Target, a nucleotidyltransferase from an unclassified Chloroflexota bacterium (possibly one domain of it): MKKEKIAESNLSLVQKFKQRLSAITGDVQIILFGSTARGDATEGSDIDICIIVPNLDRNIRDIILEIAWELSFEGGRVIAPVIVERKEIETGLLRFSPFFQTVTKEGIRV
Binder, the starting nanobody: QVQLQESGGGLVQPGGSLRLSCAASGTILRLYPYGWYRQAPGKERELVASISPRGRTKYAESVEGRFTISRDNVKNTLYLQMNSLKPEDTAMYYCRDFRSGSWGQGTQVTVSS

Predicted structure:
């Protein structure tokens, strides 16, 4: 399969995700990571994204998960969001976690 | 840590019905998207039904109108009601937690004419 075409398709889906989320809440950052960011995604790969929101509550979390579900069905691949609050990265201990170090090392800002 | 256990498969005649169950632990069904996949011999797994955290449902065209995905949030169990079964529905059926990517072990459905 053409891996370059898979990566382009995955990025396009994430850009659509950002567009829909931005219409509801502003000032969000989306970082693509995992196999798509490394360039080794296949047709069966999930699309891993880290979503950094200014304020995390149950309502915004549910909105993000619902958009991810809808676009996953449309795109034929699972969008797997990891949702973090901005302060946890800027001043909290999450910025030192192995997860966030991976996102920082290989992630692509969308 | 997410564990998914499918059950309810079996042998059924064309036109018959089965209800599959997926008992979940280490997760909360209401909070995350879930789906039922199937894999026929020699084919890749395909998504046949999914349910969003808010309870919206979507189905593959091949099963729409015949299959119904649902959940019981008290029992933390996902269901797939399969009606008007056809031989082409023969497959191993899996549930999947979309957040963790975890799969169950599968339950076999065989529709034999």
């Amino acid at each position: 399969m053409k891996k370059e075409k898979i990566a382009e398709s995955n990025l396009s889906l994430v850009q659509k995700f950002k567009q829909r989320l931005s219409a509801i809440t502003g000032d969000v950052q989306i970082i693509l990571f995992g196999s798509t960011a490394r360039g080794d995604a296949t047709e069966g790969s999930d699309i891993d994204i880290c979503i950094i929101v200014p304020n995390l509550d149950r309502n915004i979390r549910d909105i993000i998960l619902e958009i991810a579900w809808e676009l996953s069905f449309e795109g034929g691949r699972v969008i797997a969001p990891v949702i973090v609050e901005r302060k946890e990265i800027e001043t909290g201990l999450l910025r030192f976690s192995p997860f966030f170090q991976t996102v920082t090392k290989e992630g692509i800002r969308v | 840590q997410v564990q998914l256990q499918e059950s309810g498969g079996g042998l059924v005649q064309p036109g018959g019905s089965l209800r599959l169950s997926c008992a979940a632990s280490g997760t909360i069904l209401r909070l995350y998207p879930y789906g039922w996949y199937r894999q026929a011999p020699g084919k890749e797994r395909e998504l046949v039904a999914s349910i969003s955290p808010r309870g919206r449902t979507k189905y593959a065209e091949s099963v729409e109108g015949r299959f119904t995905i649902s959940r019981d949030n008290v029992k933390n169990t996902l269901y797939l009601q399969m009606n008007s079964l056809k031989p082409e529905d023969t497959a191993m059926y899996y549930c999947r937690d979309f957040r963790s990517g975890s799969w169950g072990q599968g339950t076999q459905v065989t529709v034999s004419s």

Residues are numbered sequentially along each chain, so the nanobody positions do not follow an antibody numbering scheme. The structures and binding effects described here are all computed, and experiments might show something different.

The site on the target is mostly helical. R58, N59, R61, D62, I63, L65, E66, W69, E70, S72 and F73 lie in helices, while E43, D46 and V78 sit in loops. It is a mixed surface: W69, F73 and L65 offer hydrophobic area, E66, E70 and D46 carry negative charge, and R58 and R61 form a positive patch.

The starting nanobody meets this surface with all three CDRs and one framework residue. In CDR1, Y32 rests against the target's L65 and P33 against W69, while R30 sits close to R58, another positive charge. In CDR2, S50 hydrogen-bonds to W69, and S52 hydrogen-bonds to E66 while touching W69. R54 lies against E66 and hydrogen-bonds to it through its backbone. R56 forms salt bridges with E66 and E70 and also covers part of W69, and K58 lies along W69 and F73. In CDR3, R96 pairs with D46 in a salt bridge and F98 contacts V78. L47, from the framework, sits against F73.

The starting nanobody is the first parent sequence. Each design below is compared with the parent sequence of the moment, and replaces it only where the text says so.

## S52Q

This design changes S52, in CDR2, to glutamine, and is predicted to impair binding by a large margin. The parent sequence stays as it was. In it, the small S52 hydrogen-bonds to the target's E66 and touches W69. With Q52 the model no longer settles on a reliable placement, so there are no new contacts to compare. Glutamine is still polar and able to hydrogen-bond, so the likelier problem is its size: a longer side chain may not fit where serine sits close to the helix.

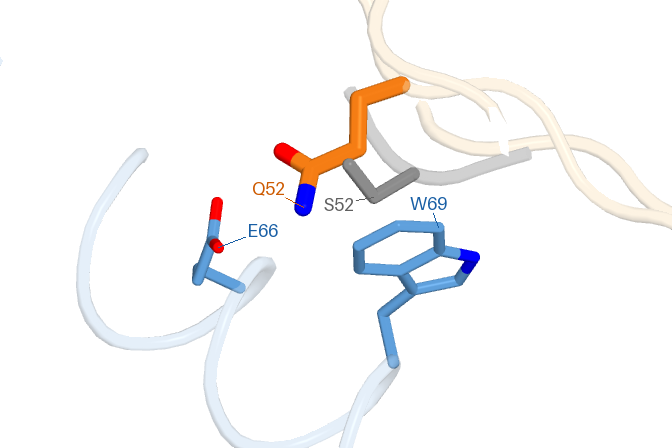
Close-up of S52Q with the target's E66 and W69; the old side chain is gray, the new one orange and the target's residues blue. Throughout, dashed lines are the polar contacts of just the one model drawn; the text counts only contacts that most of the models share.

## L31F and R96I

Two mutations come together here, L31F in CDR1 and R96I in CDR3, and the pair is predicted to impair binding severely. The parent sequence is kept. L31 has only slight contact with the target's R61 and L65, whereas R96 holds a salt bridge with D46. Neither new residue can be placed with confidence. Isoleucine has no charge to offer D46, so the lost salt bridge probably contributes, but L31F was not tested separately and may share the blame.

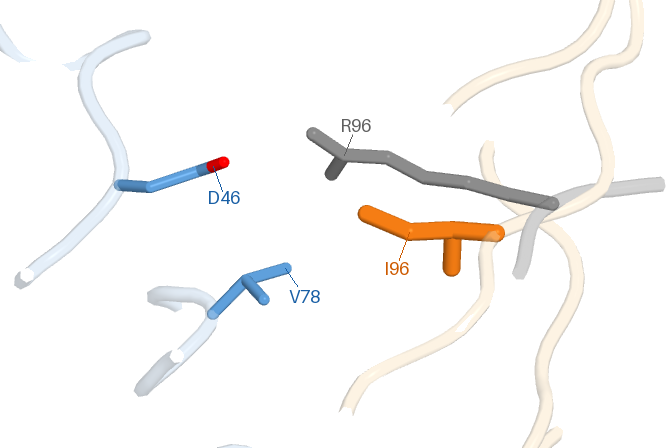
Close-up of R96I with the target's D46 and V78.

## L31Y and R56H

L31Y in CDR1 is combined with R56H in CDR2, and this design too is predicted to impair binding, though less drastically than the two before it. It does not replace the parent sequence. There, L31 makes only marginal contact with R61 and L65, while R56 bridges the target's E66 and E70 and lies against W69. The modelled position of both new side chains is uncertain. Histidine is shorter than arginine and often uncharged, so it is probably a weaker partner for two glutamates. How much of the loss belongs to L31Y remains open.

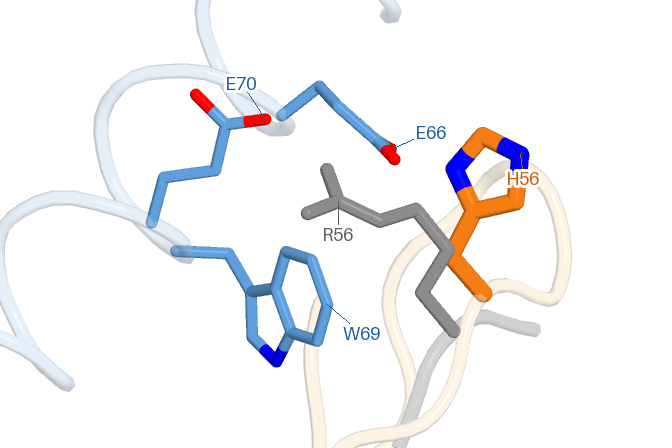
Close-up of R56H with the target's E66, W69 and E70.

## L31E

A single mutation, L31E in CDR1, is predicted to improve binding clearly, and this design becomes the new parent sequence. The leucine it replaces had little to do at the interface, lightly touching R61 and L65. E31 forms salt bridges with the target's R58 and R61, and its backbone hydrogen-bonds to R61. Elsewhere, S50 gains contact with W69 and F73. Since nothing else was mutated, the gain can be assigned to this position, and the likely reason is simple: a negative side chain now faces two positive ones.

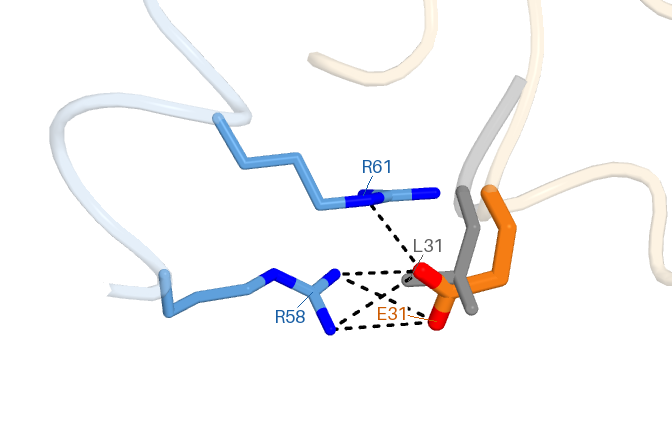
Close-up of L31E with the target's R58 and R61.

## I51K and R54K

Both mutations in this design, I51K and R54K, fall in CDR2, and together they are predicted to impair binding. The parent sequence, with E31, carries on. The contacts offer little explanation. I51 only grazes the target's W69, and K51 does the same. R54 lies against E66 and hydrogen-bonds to it through its backbone, and K54 keeps both interactions. R56 even gains some contact with E70. The cause is therefore unclear, and the two changes cannot be told apart here.

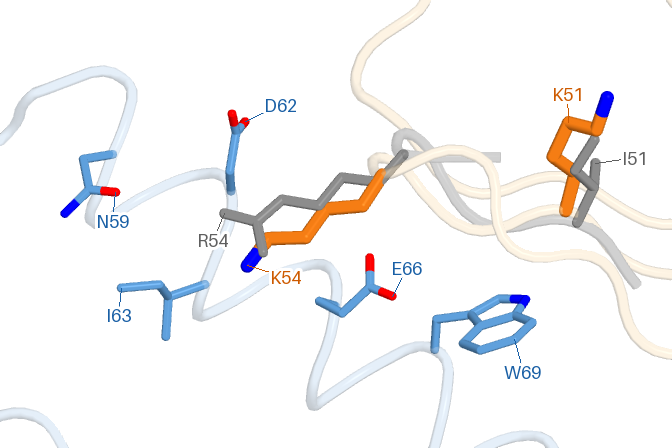
Close-up of I51K and R54K with the target's N59, D62, I63, E66 and W69.

## E31R and G101S

Here E31 in CDR1 becomes arginine and G101 in CDR3 becomes serine, and the pair is predicted to impair binding. The parent sequence is unchanged. E31 had been joined to the target's R58 and R61 by salt bridges; R31 loses them, along with the backbone hydrogen bond, and sits near R61 with the same charge. G101 makes slight contact with D46, as does S101. F98 gains contact with S72, while S50 loses F73. Reversing the charge beside a positive patch is the likeliest reason for the loss, although G101S was not tested alone.

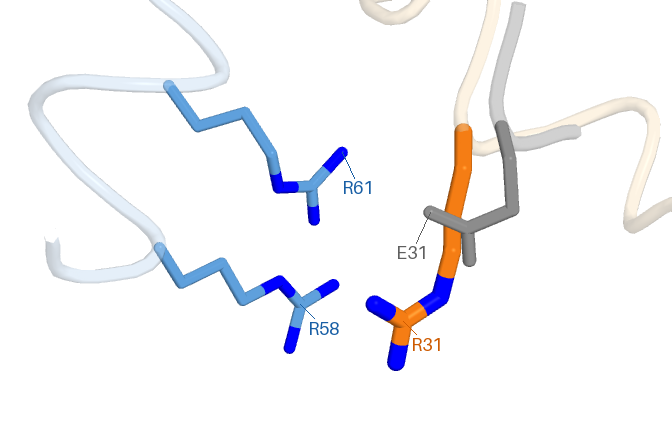
Close-up of E31R with the target's R58 and R61.

## R54K and G101D

This design pairs R54K in CDR2 with G101D in CDR3, and is predicted to impair binding. It is not carried forward. K54 keeps what R54 had, the contact with the target's E66 and the backbone hydrogen bond to it. The change at 101 is more visible: glycine only brushed D46, whereas D101 places a second negative charge near it. F98 also picks up S72, and S50 gives up F73. Repulsion between D101 and D46 is a reasonable suspect, but the design does not separate the two mutations.

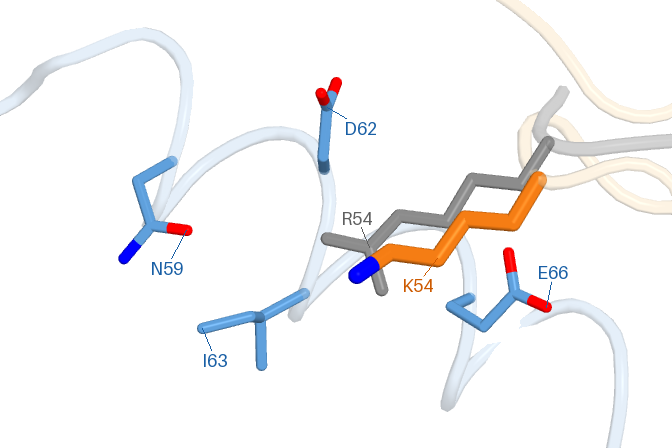
Close-up of R54K with the target's N59, D62, I63 and E66.

## S50K and R56F

Two CDR2 residues change at once, S50 to lysine and R56 to phenylalanine, and the result is predicted to impair binding heavily. The parent sequence remains in place. In it, S50 hydrogen-bonds to the target's W69 and touches both W69 and F73, while R56 forms salt bridges with E66 and E70 and covers part of W69. The model finds no dependable position for either replacement. Phenylalanine could still meet W69 but cannot pair with the glutamates, which may matter most. The much larger K50 could also be at fault.

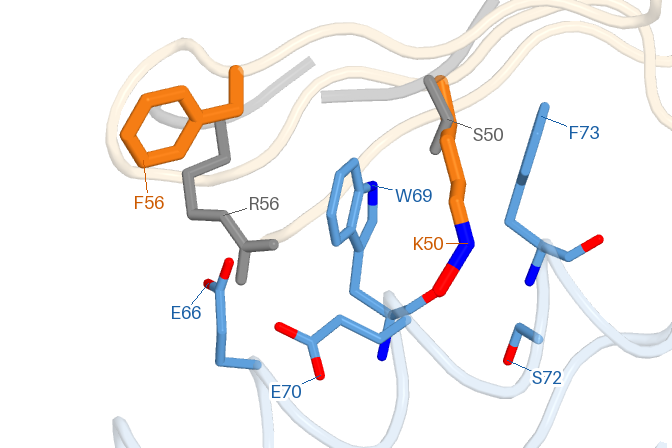
Close-up of S50K and R56F with the target's E66, W69, E70, S72 and F73.

## S52L

Position 52 in CDR2 is changed again, this time from serine to leucine, and the design is predicted to impair binding by a wide margin. The parent sequence holds. S52 supplies a hydrogen bond to the target's E66 and a contact with W69. L52 cannot be placed reliably. Its side chain is both bulkier than serine and unable to hydrogen-bond, so it probably suits a tight spot beside a glutamate poorly. The earlier S52Q kept the polarity and still did badly, which again points to size.

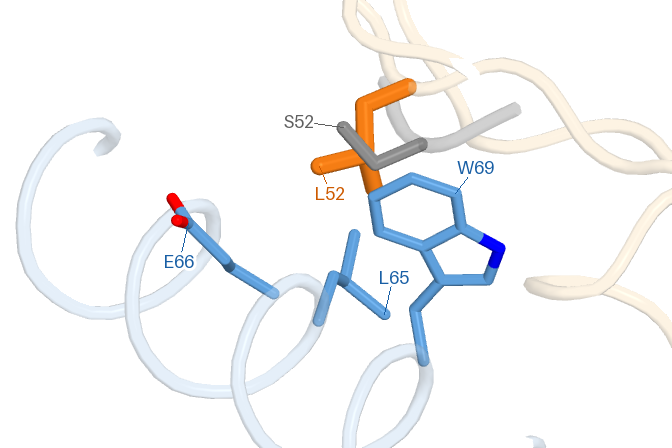
Close-up of S52L with the target's L65, E66 and W69.

## R56Y

In this design R56 in CDR2 becomes tyrosine, with no other change, and it is predicted to impair binding strongly. The parent sequence keeps its arginine. R56 does two jobs, forming salt bridges with the target's E66 and E70 and lying against W69. Tyrosine brings an aromatic ring that might have suited W69, yet its modelled position is not trustworthy. Because the mutation stands alone, the loss belongs to position 56. The likely reason is the missing positive charge, which a neutral ring does not replace.

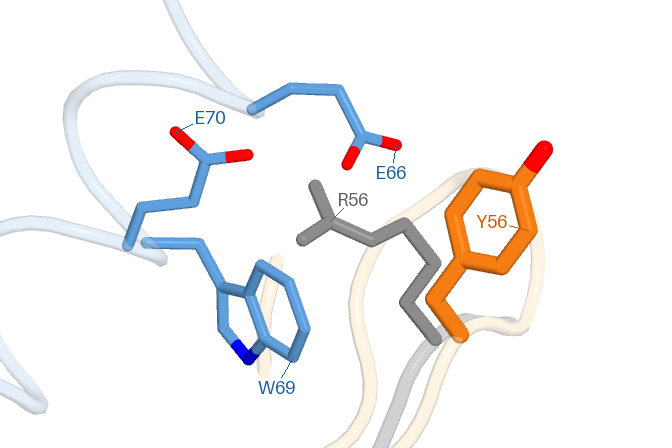
Close-up of R56Y with the target's E66, W69 and E70.

## R56P and F98V

R56P in CDR2 joins F98V in CDR3, and the combination is predicted to impair binding greatly. It leaves the parent sequence as it was. R56 contributes the salt bridges to the target's E66 and E70 as well as contact with W69, and F98 lies against V78. Neither P56 nor V98 has a position the model is sure of. Proline carries no charge for the glutamates, which fits the result of R56Y. Valine is also a smaller hydrophobic residue than phenylalanine, but its share cannot be judged from this pair.

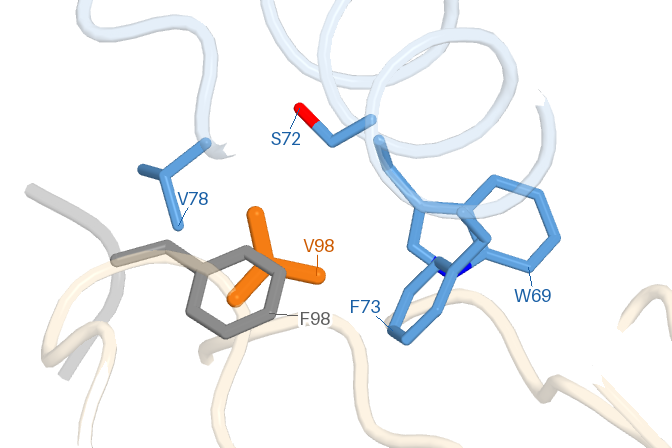
Close-up of F98V with the target's W69, S72, F73 and V78.

## S52T and Y59R

S52T and Y59R, both in CDR2, are introduced together, and the design is predicted to impair binding by a large amount. The parent sequence is retained. S52 hydrogen-bonds to the target's E66 and touches W69, while Y59 has only a faint contact with F73. Both replacements are placed without confidence. Threonine keeps serine's hydroxyl and adds just one methyl group, so even a small increase in size may be unwelcome at 52. Y59R could equally be responsible.

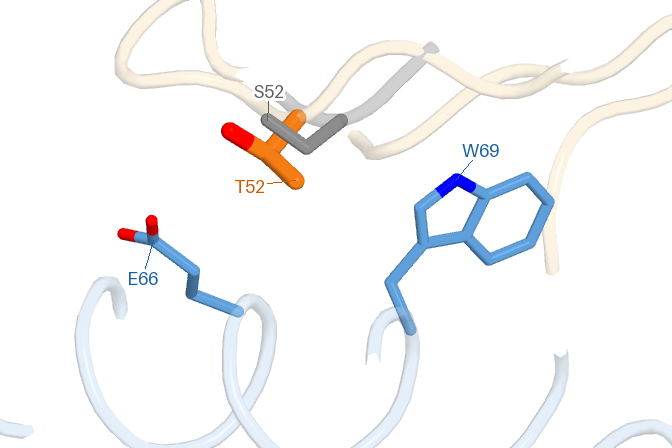
Close-up of S52T with the target's E66 and W69.

## F98K

F98 in CDR3 is changed to lysine, and the design is predicted to impair binding. F98 therefore stays in the parent sequence. K98 still lies against the target's V78, as the phenylalanine did, so the listed contact survives even though its character changes. Around it, P53 gains contact with L65, E44 is no longer close to the like-charged E43, and S50 loses its contact with W69. A plausible reason for the loss is that a charged, flexible chain covers a hydrophobic valine less well than an aromatic ring.

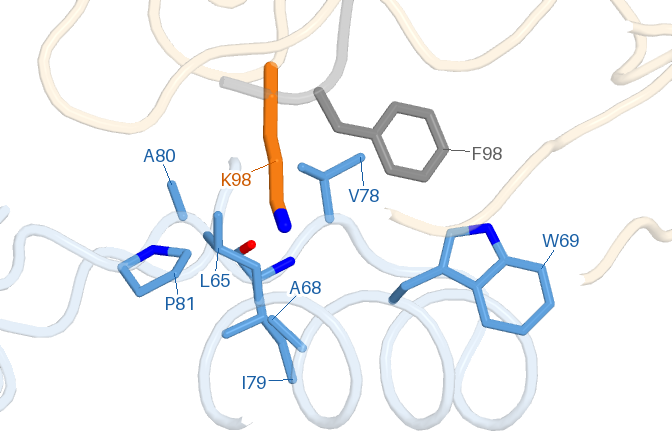
Close-up of F98K with the target's L65, A68, W69, V78, I79, A80 and P81.

## P33S and P53I

Two prolines are replaced, P33 in CDR1 by serine and P53 in CDR2 by isoleucine, and the pair is predicted to improve binding. This design becomes the parent sequence. S33 keeps the contact that P33 had with the target's W69. P53 had only slight contact with L65 and E66, whereas I53 settles firmly against L65. A hydrophobic side chain meeting a leucine is a sensible source of the gain, but the two mutations were never separated, so P33S may also contribute.

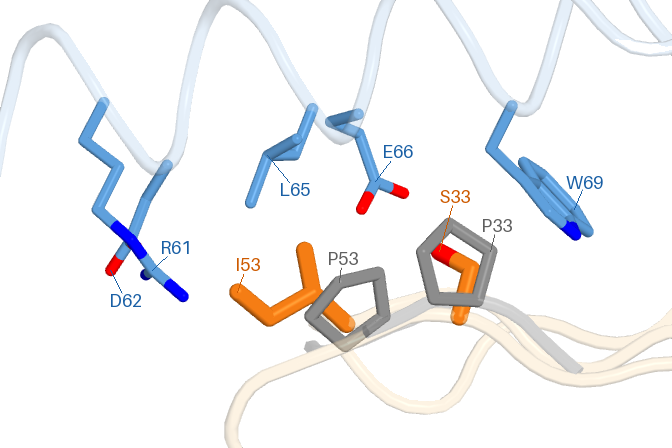
Close-up of P33S and P53I with the target's R61, D62, L65, E66 and W69.

## F98W

A single mutation in CDR3, F98W, is predicted to improve binding, and the parent sequence now takes tryptophan at this position. F98 had been touching the target's W69 and V78. W98 keeps both and adds S72. The likely reason is size: the larger aromatic side chain covers more of the surface while remaining largely hydrophobic. With no other mutation present, the gain can be credited to position 98.

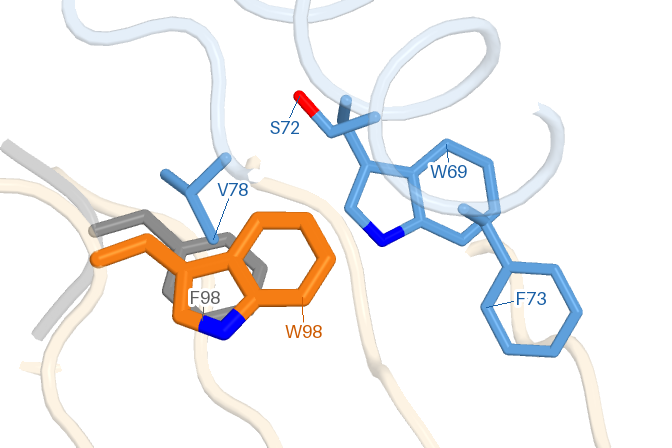
Close-up of F98W with the target's W69, S72, F73 and V78.

## R54K

R54K in CDR2 is tried on its own, and is predicted to leave binding about the same. The parent sequence keeps R54. In this model, K54 still lies against the target's E66 but loses the backbone hydrogen bond that R54 had. That loss has little visible effect on the prediction, perhaps because lysine preserves the positive charge beside a glutamate.

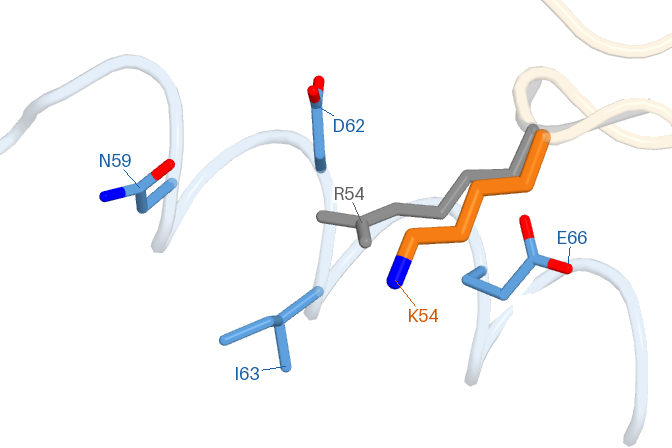
Close-up of R54K with the target's N59, D62, I63 and E66.

## The best design

The best design overall is the one reached with F98W. It differs from the starting nanobody by L31E, P33S, P53I and F98W, and is predicted to bind far better: QVQLQESGGGLVQPGGSLRLSCAASGTILREYSYGWYRQAPGKERELVASISIRGRTKYAESVEGRFTISRDNVKNTLYLQMNSLKPEDTAMYYCRDWRSGSWGQGTQVTVSS

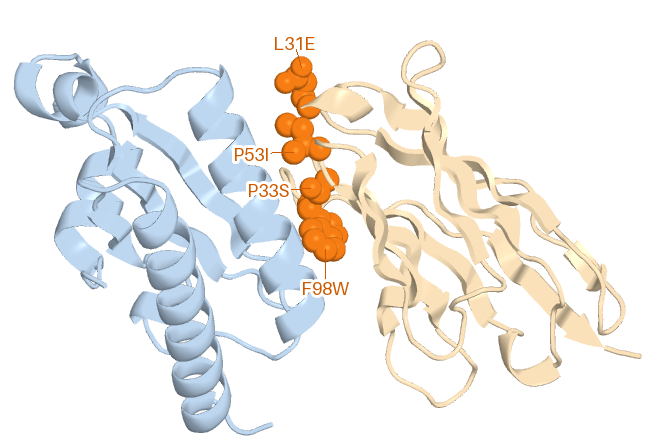
The whole final complex, with the target in pale blue, the binder in pale orange and the side chains that differ from the start shown as orange spheres.

## What this target wants from a binder

The predictions favor a binder that matches the site's charges and covers its hydrophobic residues. At binder position 31, facing the target's R58 and R61, they favor a negative side chain. Glutamate gives a clear gain on its own, while arginine, phenylalanine and tyrosine all appear in designs that do worse, each alongside a second mutation.

Position 56 calls for arginine, which reaches E66, E70 and W69 together. Tyrosine fails there alone, and histidine, phenylalanine and proline fail in company, so aromatic or uncharged replacements are best avoided. Position 54, also beside E66, is more forgiving: lysine alone changes little, though it appears in two weaker pairs.

Position 52 favors a small side chain, and serine is the only one that holds up. Glutamine and leucine each fail alone, and threonine fails beside Y59R. Position 50 also carries a serine in contact with W69 and F73, but the only alternative tried, lysine, came with R56F.

At position 98, the predictions favor a large aromatic residue against W69, S72 and V78. Tryptophan does better than phenylalanine, lysine does worse, and valine does badly in a pair. Isoleucine at 53 looks useful against L65, with the reservation that it arrived together with P33S.

Near D46, the predictions favor keeping R96 for its salt bridge, although its only replacement was tested alongside L31F. Adding negative charge at position 101 looks unwise, again on the evidence of a pair.